Interviewer: The target is the putative HTH-type transcriptional regulator AnsR from Brochothrix, possibly just one domain of it.

Target sequence: MEILKSLRQTTKLRQVDIANALGIARTTYAMYETGQRTPDKDMLMKLASFFEVSVDYLIGYESTPIEMSHLAENDLLDWYRLLPEADPADLQKLKKIWDIIKED

Starting nanobody, numbered sequentially: QVQLQESGGGLVQAGGSLRLSCAASGTIFSISNSGWYRQAPGKERELVAGIFNGVGTEYADSVKGRFTISRDNAKNTVYLQMNSLKPEDTAVYYCAVSLRGGGRPGGVVFYWGQGTQVTVSS

Predicted structure:
Amino acid sequence: MEILKSLRQTTKLRQVDIANALGIARTTYAMYETGQRTPDKDMLMKLASFFEVSVDYLIGYESTPIEMSHLAENDLLDWYRLLPEADPADLQKLKKIWDIIKED
Amino acid sequence: QVQLQESGGGLVQAGGSLRLSCAASGTIFSISNSGWYRQAPGKERELVAGIFNGVGTEYADSVKGRFTISRDNAKNTVYLQMNSLKPEDTAVYYCAVSLRGGGRPGGVVFYWGQGTQVTVSS
């Protein structure tokens, strides 16, 4: 899966670093990147979680919704993707700030 | 501009303890993947302990039972409690973290501390 190489290069981690984080051999991870070995279902879920992407993105099934394209164009998509995982208390603070800005 | 502030390193006698801290500032995003790495002179950097998203906690075999990684998400801070220290634990220790959704586009970026020296005398 060549997408794994691209995702790893963004992290600037070595293959051994990813393999250690996943609890697998470096050679097994290297085979995932080259396509010599296909990750099973459980490993795909771990890879998706570690890289914070969907399984659909990993397997090449495009999943960027059209309603999110304006976030990508304005460099906000990464920030938007964090909101569901943020501390609810921090989200409430952000909403209060937003409500103040939109009031005017 | 995310900044990592590492602290808690220093000189300690064998059998002693140290607690390393790594606080992330300059961001509203929570820590996702987090780890402590170390590099001794002439050796490659190695994972000591990590908390990895979707996987859980991992330790190097050489530190199991002596070191404990923990995280305070409210403070965006990662800790490494190091007990029963040995001269072989002497190294520069680096904190590395990713932030939830902080990668671009559709990935993660890791931030690295500058390192803190841990020296264990016999």
């Amino acid at each position: 899966m060549e997408i794994l190489k691209s995702l790893r290069q963004t992290t600037k981690l070595r293959q051994v670093d990813i393999a250690n984080a996943l609890g697998i051999a470096r050679t097994t991870y290297a085979m995932y990147e080259t396509g010599q070995r296909t990750p099973d279902k459980d490993m795909l879920m771990k890879l998706a979680s570690f890289f914070e992407v969907s399984v659909d993105y990993l397997i090449g099934y495009e999943s960027t919704p059209i309603e999110m394209s304006h976030l990508a164009e304005n460099d906000l998509l990464d920030w938007y993707r964090l909101l569901p995982e943020a501390d609810p208390a921090d989200l409430q603070k952000l909403k209060k700030i937003w409500d103040i800005i939109k009031e005017d | 501009q995310v900044q990592l502030q590492e602290s808690g390193g220093g000189l300690v006698q064998a059998g002693g303890s140290l607690r390393l801290s790594c606080a992330a500032s300059g961001t509203i995003f929570s820590i996702s993947n987090s780890g402590w790495y170390r590099q001794a002179p002439g050796k490659e950097r190695e994972l000591v302990a990590g908390i990895f998203n979707g996987v859980g906690t991992e330790y190097a075999d050489s530190v199991k039972g002596r070191f404990t990684i923990s995280r305070d998400n409210a403070k965006n801070t990662v800790y490494l409690q190091m007990n029963s220290l040995k001269p072989e634990d002497t190294a520069v220790y680096y904190c590395a973290v990713s932030l939830r959704g902080g990668g671009r586009p559709g990935g993660v970026v890791f931030y690295w501390g500058q390192g803190t020296q841990v020296t264990v005398s016999s």

Designer: Every structure and outcome here is a computed prediction, not a laboratory measurement.

Interviewer: The first round combines F52D and L99T. In CDR2, the binder's F52 rests on target A21 and F50, while L99 in CDR3 grazes target E52. What happens to the strength of the complex?

Designer: It is predicted to weaken greatly, with no reliable pose emerging. Putting a charge against a nonpolar patch is the likely cost, though L99T may contribute. The starting design remains the template.

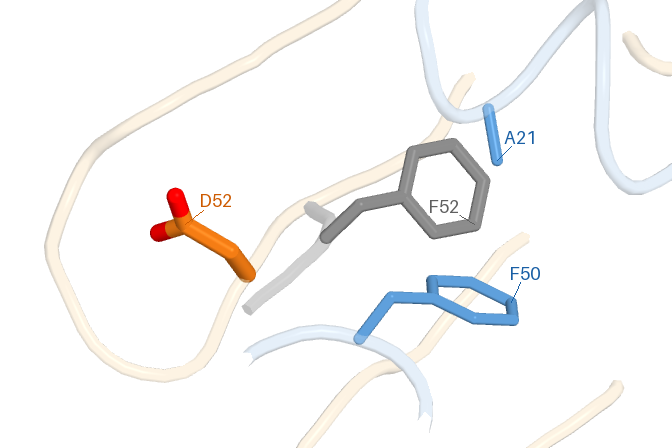
F52D overlaid on the earlier pose near target A21 and F50, with the old side chain gray, the new one orange and target residues blue. In every panel, a dashed line is a polar contact in that particular model; only those that persist from model to model count as bonds in the text.

Interviewer: Next come R104Q and V108L in CDR3. R104 has no lasting contact, and V108 lies against target F51 and E52. Would binding get stronger?

Designer: Yes, by prediction, so this becomes the template. L108 keeps both contacts and adds target T11, while Q104 brushes target D78. The longer leucine may fill the space better, but the two substitutions aren't separated.

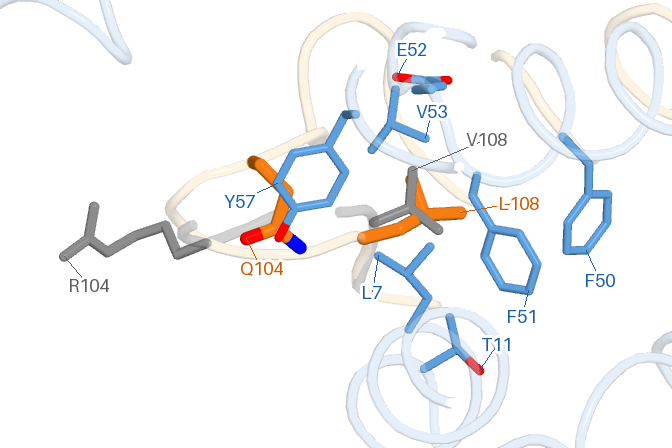
V108L and R104Q, with target residues including T11, F51 and E52.

Interviewer: Now S32D and F52L. S32 in CDR1 hydrogen-bonds to target E52, and F52 covers target A21 and F50. Does this variant bind less or more avidly than the template?

Designer: Far less avidly in the model, which finds no dependable pose, so both are dropped. Aspartate could repel target E52, and leucine offers less surface than an aromatic ring.

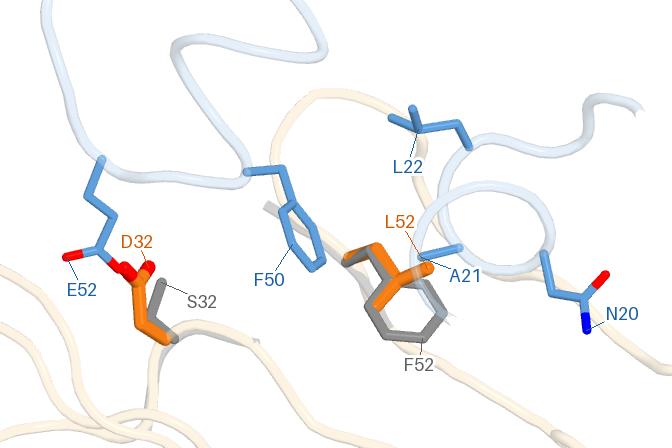
F52L and S32D overlaid on the earlier pose near target A21, F50 and E52.

Interviewer: V55 in CDR2 sits against target L22 and K46. Does V55I improve binding?

Designer: Yes, it is predicted to, and it joins the template. Isoleucine keeps those contacts and also reaches target A21 and F50. Its extra carbon probably extends the nonpolar packing beside the binder's F52.

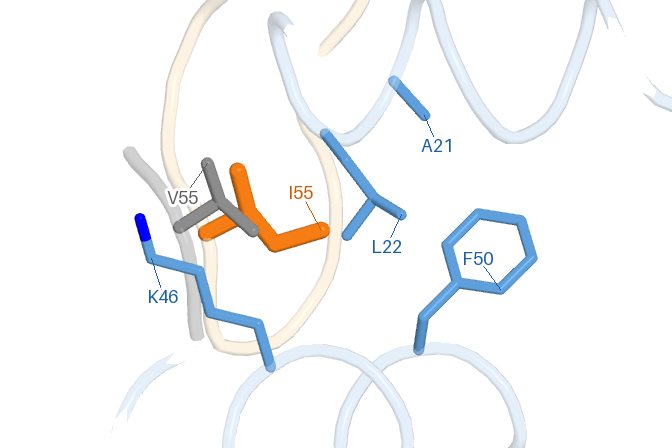
V55I among target A21, L22, K46 and F50.

Interviewer: G102 in CDR3 makes a backbone hydrogen bond to target E52. What does G102S do to the complex?

Designer: Nothing notable to its predicted strength, so glycine stays. Serine holds no consistent contact, suggesting that this bond is dispensable.

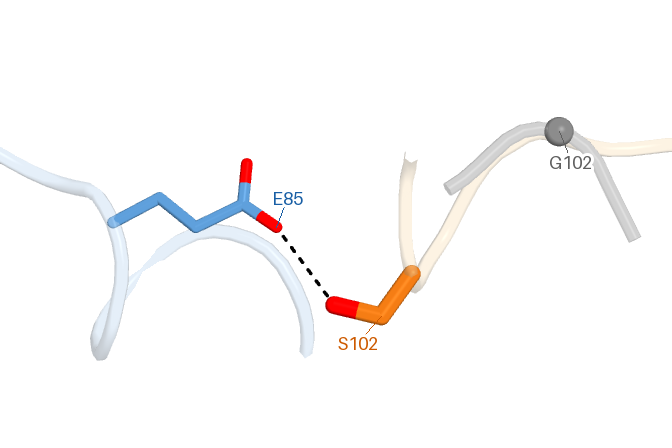
G102S, with the old binder overlaid on the new pose and target E85 drawn.

Interviewer: Take E58R with L99K. E58 in CDR2 skims target N20, A21 and G23, and L99 grazes target E52. Would binding strengthen?

Designer: Yes, computed binding improves, and both are carried forward. R58 hydrogen-bonds to the backbone of target N20 and leans on A21, while K99 still only grazes E52. Elsewhere, binder F29 leaves target L82, and binder R100 loses its packing and salt bridge with target E85. Arginine's reach and hydrogen-bond donors plausibly help, though neither substitution appears alone.

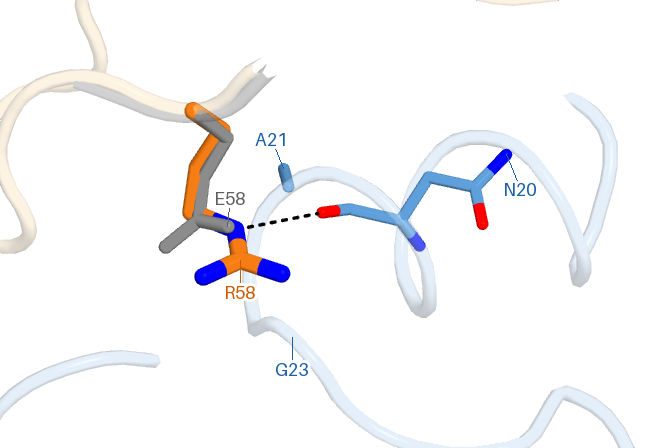
E58R beside target N20, A21 and G23.

Interviewer: L108 touches target T11, F51 and E52. Is L108P less or more avid than the template?

Designer: Less avid, as modelled, so leucine stays. Proline keeps T11 and F51 but loses E52, while binder G106 gains a backbone hydrogen bond to target T10. A short, rigid ring probably fills this space less well.

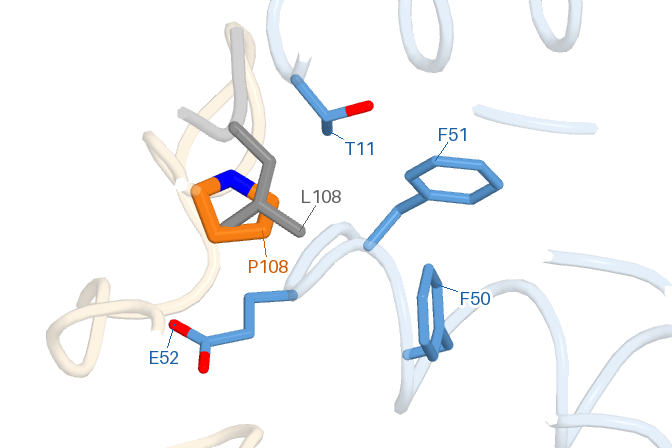
L108P near target T11, F50, F51 and E52, with the old binder overlaid on the new pose.

Interviewer: G54 in CDR2 lightly touches target K46 and S49, and L108 spans target T11, F51 and E52. Do G54D and L108Q improve binding?

Designer: No, predicted binding is much worse, and neither is kept. D54 hydrogen-bonds to target S49, and binder R100 forms a salt bridge with target E52. But Q108 loses T11, I55 loses A21, and R58 loses its bond to N20. The new polar contacts apparently don't repay those losses.

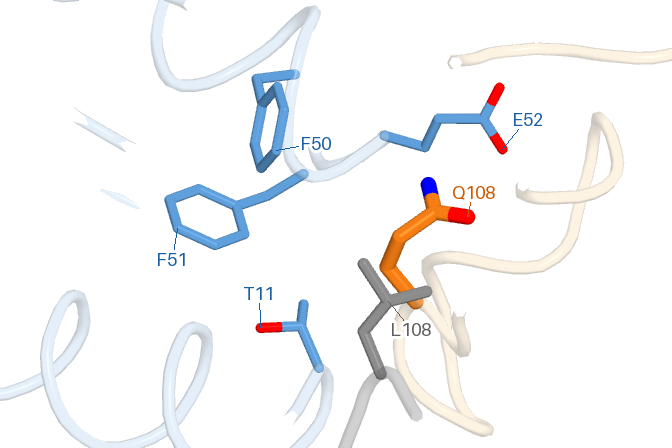
L108Q beside target T11, F50, F51 and E52.

Interviewer: What do F52Y and G102Y do to the complex? F52 lies on target A21 and F50, and G102's backbone bonds to target E52.

Designer: They weaken it sharply in the prediction, so the template stands. Y52 keeps both partners, but Y102 makes no stable contact. N53 loses packing on target S49, I55 leaves target L22, and R58 loses its bond to target N20. The added hydroxyl may unsettle CDR2, or tyrosine may crowd CDR3.

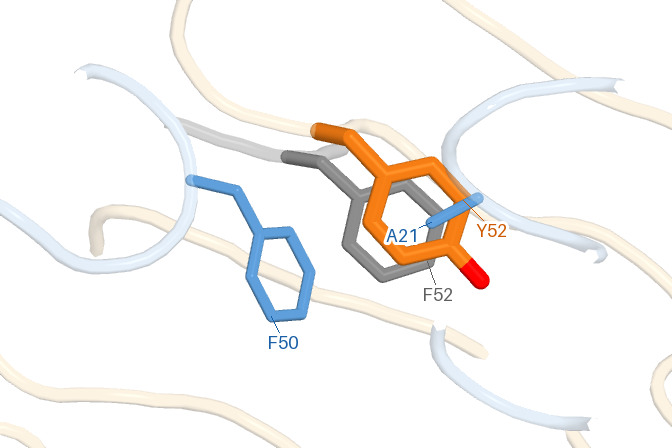
F52Y against target A21 and F50.

Interviewer: F52W comes with G101M. F52 has the same partners, and G101 in CDR3 also bonds through its backbone to target E52. Would binding get stronger?

Designer: No, it is expected to weaken, and both are set aside. W52 still covers target A21 and F50, and R58 gains target G23, but M101 has no persistent contact. Either the lost bond or the bulkier ring could be responsible.

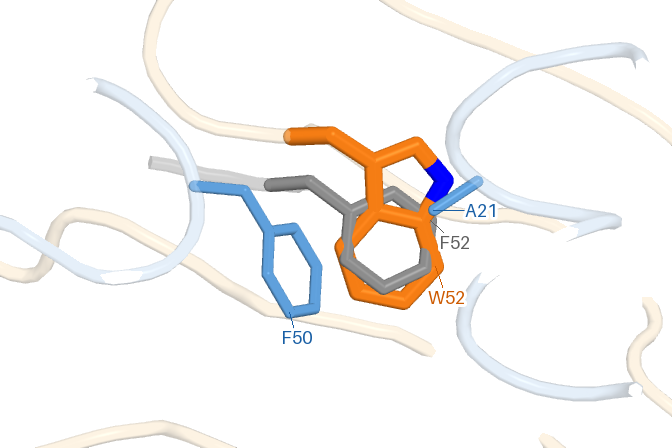
F52W against target A21 and F50.

Interviewer: N53 in CDR2 rests on target S49 and hydrogen-bonds to its backbone, while G101 bonds to target E52. Do N53Y and G101R make the binder less or more avid?

Designer: Less avid, by prediction, so neither stays. Y53 keeps the packing without the bond. R101 retains the backbone bond, packs against E52 and bonds to target F51's backbone. R100 gains a salt bridge to E52, while L108 loses touch with it. These mixed changes don't clearly explain the decline.

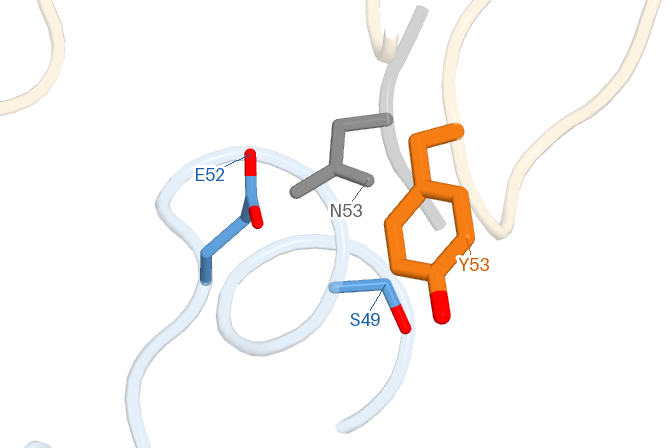
N53Y, with target S49 and E52 drawn.

Interviewer: G102S returns on the current template, where G102's backbone still bonds to target E52. Does it improve binding?

Designer: No, it's roughly neutral in the model and isn't adopted. Serine again loses the contact at little apparent cost.

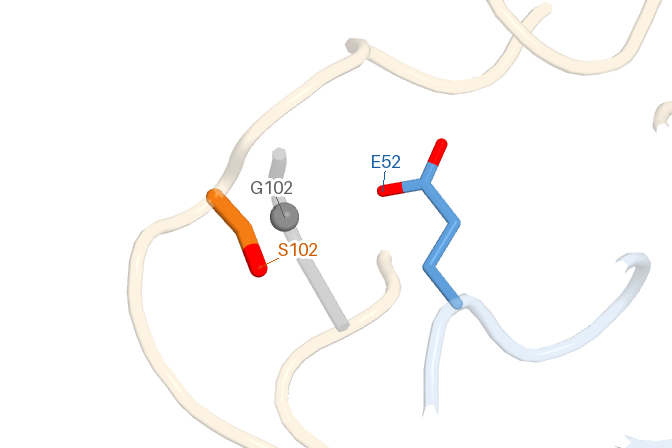
G102S near target E52.

Interviewer: Now F52V and K99R. F52 covers target A21 and F50, and K99 brushes target E52. What happens to the complex?

Designer: Its predicted strength falls steeply, with no trustworthy pose, and the template is unchanged. Since K99R preserves the charge, I suspect valine is too small to replace the ring.

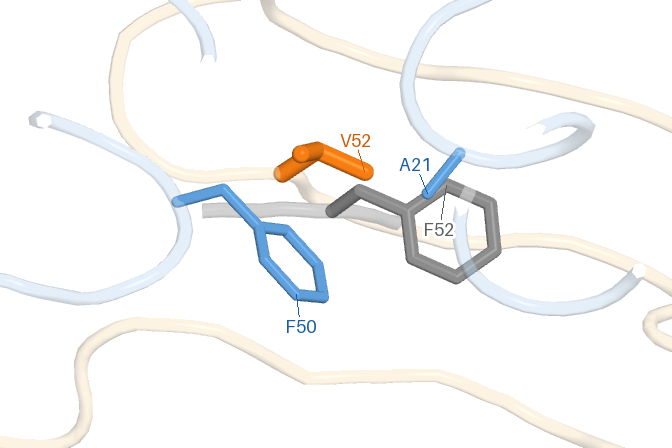
F52V overlaid on the earlier pose near target A21 and F50.

Interviewer: In CDR3, L108 meets target T11, F51 and E52, and F110 meets target T11, L13 and F50. Would L108I with F110Y bind more strongly?

Designer: No, modelled binding is far weaker, so both are discarded. I108 keeps all its partners, but Y110 loses F50. Framework W112 gains target L13, and R58's bond moves from target N20's backbone to A21's. A hydroxyl may suit this nonpolar spot poorly, although isoleucine's different branching could also matter.

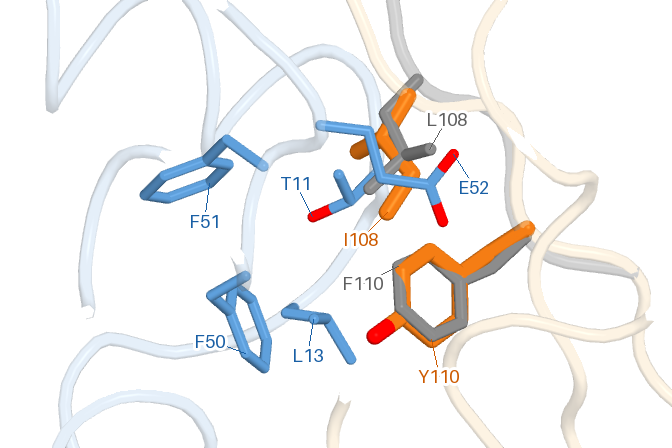
L108I and F110Y near target T11, L13, F50, F51 and E52, with the old binder overlaid on the new pose.

Interviewer: N53 packs against and bonds to target S49, while G103 in CDR3 skims target F51, E52 and V53. Is N53D with G103E less or more avid?

Designer: About equally avid in the prediction, so the template stays. The pose shifts: D53 only grazes S49, E103 brushes target L77, and I55 loses target A21. The contacts don't explain why this costs so little.

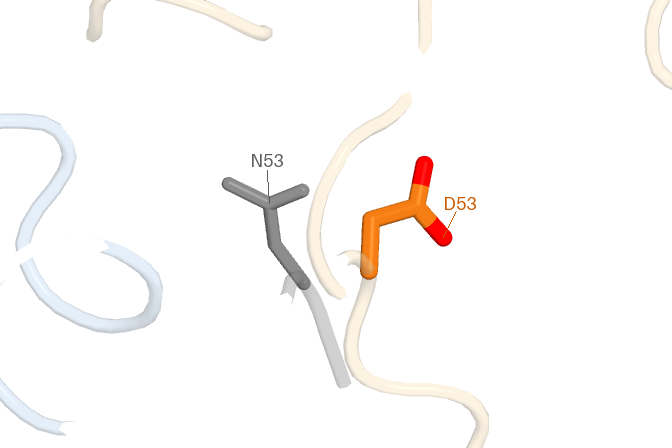
N53D, with the old binder overlaid on the new pose and no target residue close enough to draw.

Interviewer: F52 sits on target A21 and F50, and G102's backbone bonds to target E52. Do F52D and G102I improve binding?

Designer: No, they make predicted binding much worse, leaving no convincing pose, and aren't kept. Both F52D variants behave this way, which points to aspartate on the nonpolar patch without isolating it.

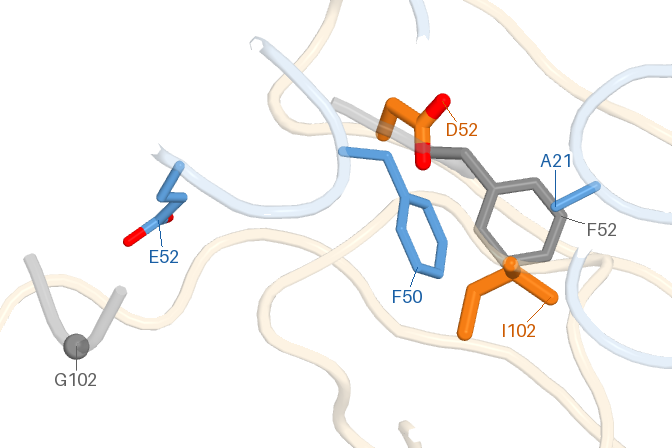
F52D and G102I overlaid on the earlier pose near target A21, F50 and E52.

Interviewer: Which design comes out best overall?

Designer: The template carrying V55I, E58R, L99K, R104Q and V108L. It is predicted to bind far better than the start, with a confidently modelled interface.

Its sequence is: QVQLQESGGGLVQAGGSLRLSCAASGTIFSISNSGWYRQAPGKERELVAGIFNGIGTRYADSVKGRFTISRDNAKNTVYLQMNSLKPEDTAVYYCAVSKRGGGQPGGLVFYWGQGTQVTVSS

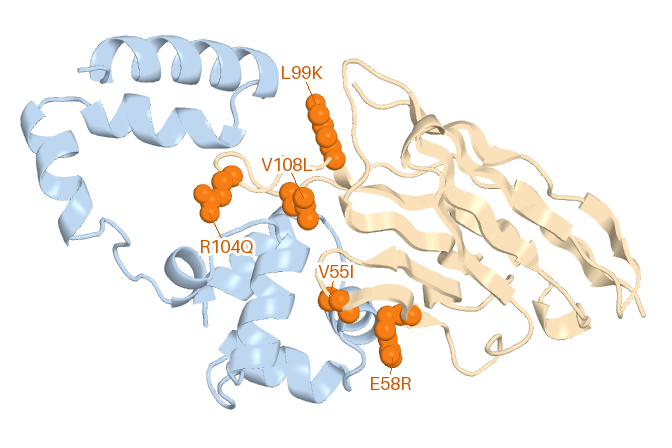
The whole final complex, with the target pale blue, the binder pale orange and side chains that differ from the start as orange spheres.

Interviewer: What does this target want from a binder?

Designer: The predictions favor close nonpolar packing around target A21, F50 and F51, supplied by binder F52, I55, L108 and F110. Isoleucine beats valine at 55, and leucine beats proline at 108. Every variant replacing F52 fares worse, as does the one replacing F110, though always alongside another substitution.

Polar contacts surround that core. Binder S32 bonds to target E52, as do the backbones of G101 and G102. The binder's N33, N53 and R58 bond to the backbones of target F50, S49 and N20, respectively. Framework E44 and R45 form salt bridges with target R14 and D17, and L47 rests on target N20, but these three go untested.

The predictions favor keeping glycine at 101, while 102 tolerates serine. They argue against shrinking the core side chains, adding charges or hydroxyls to them, or trading their packing for extra polar contacts.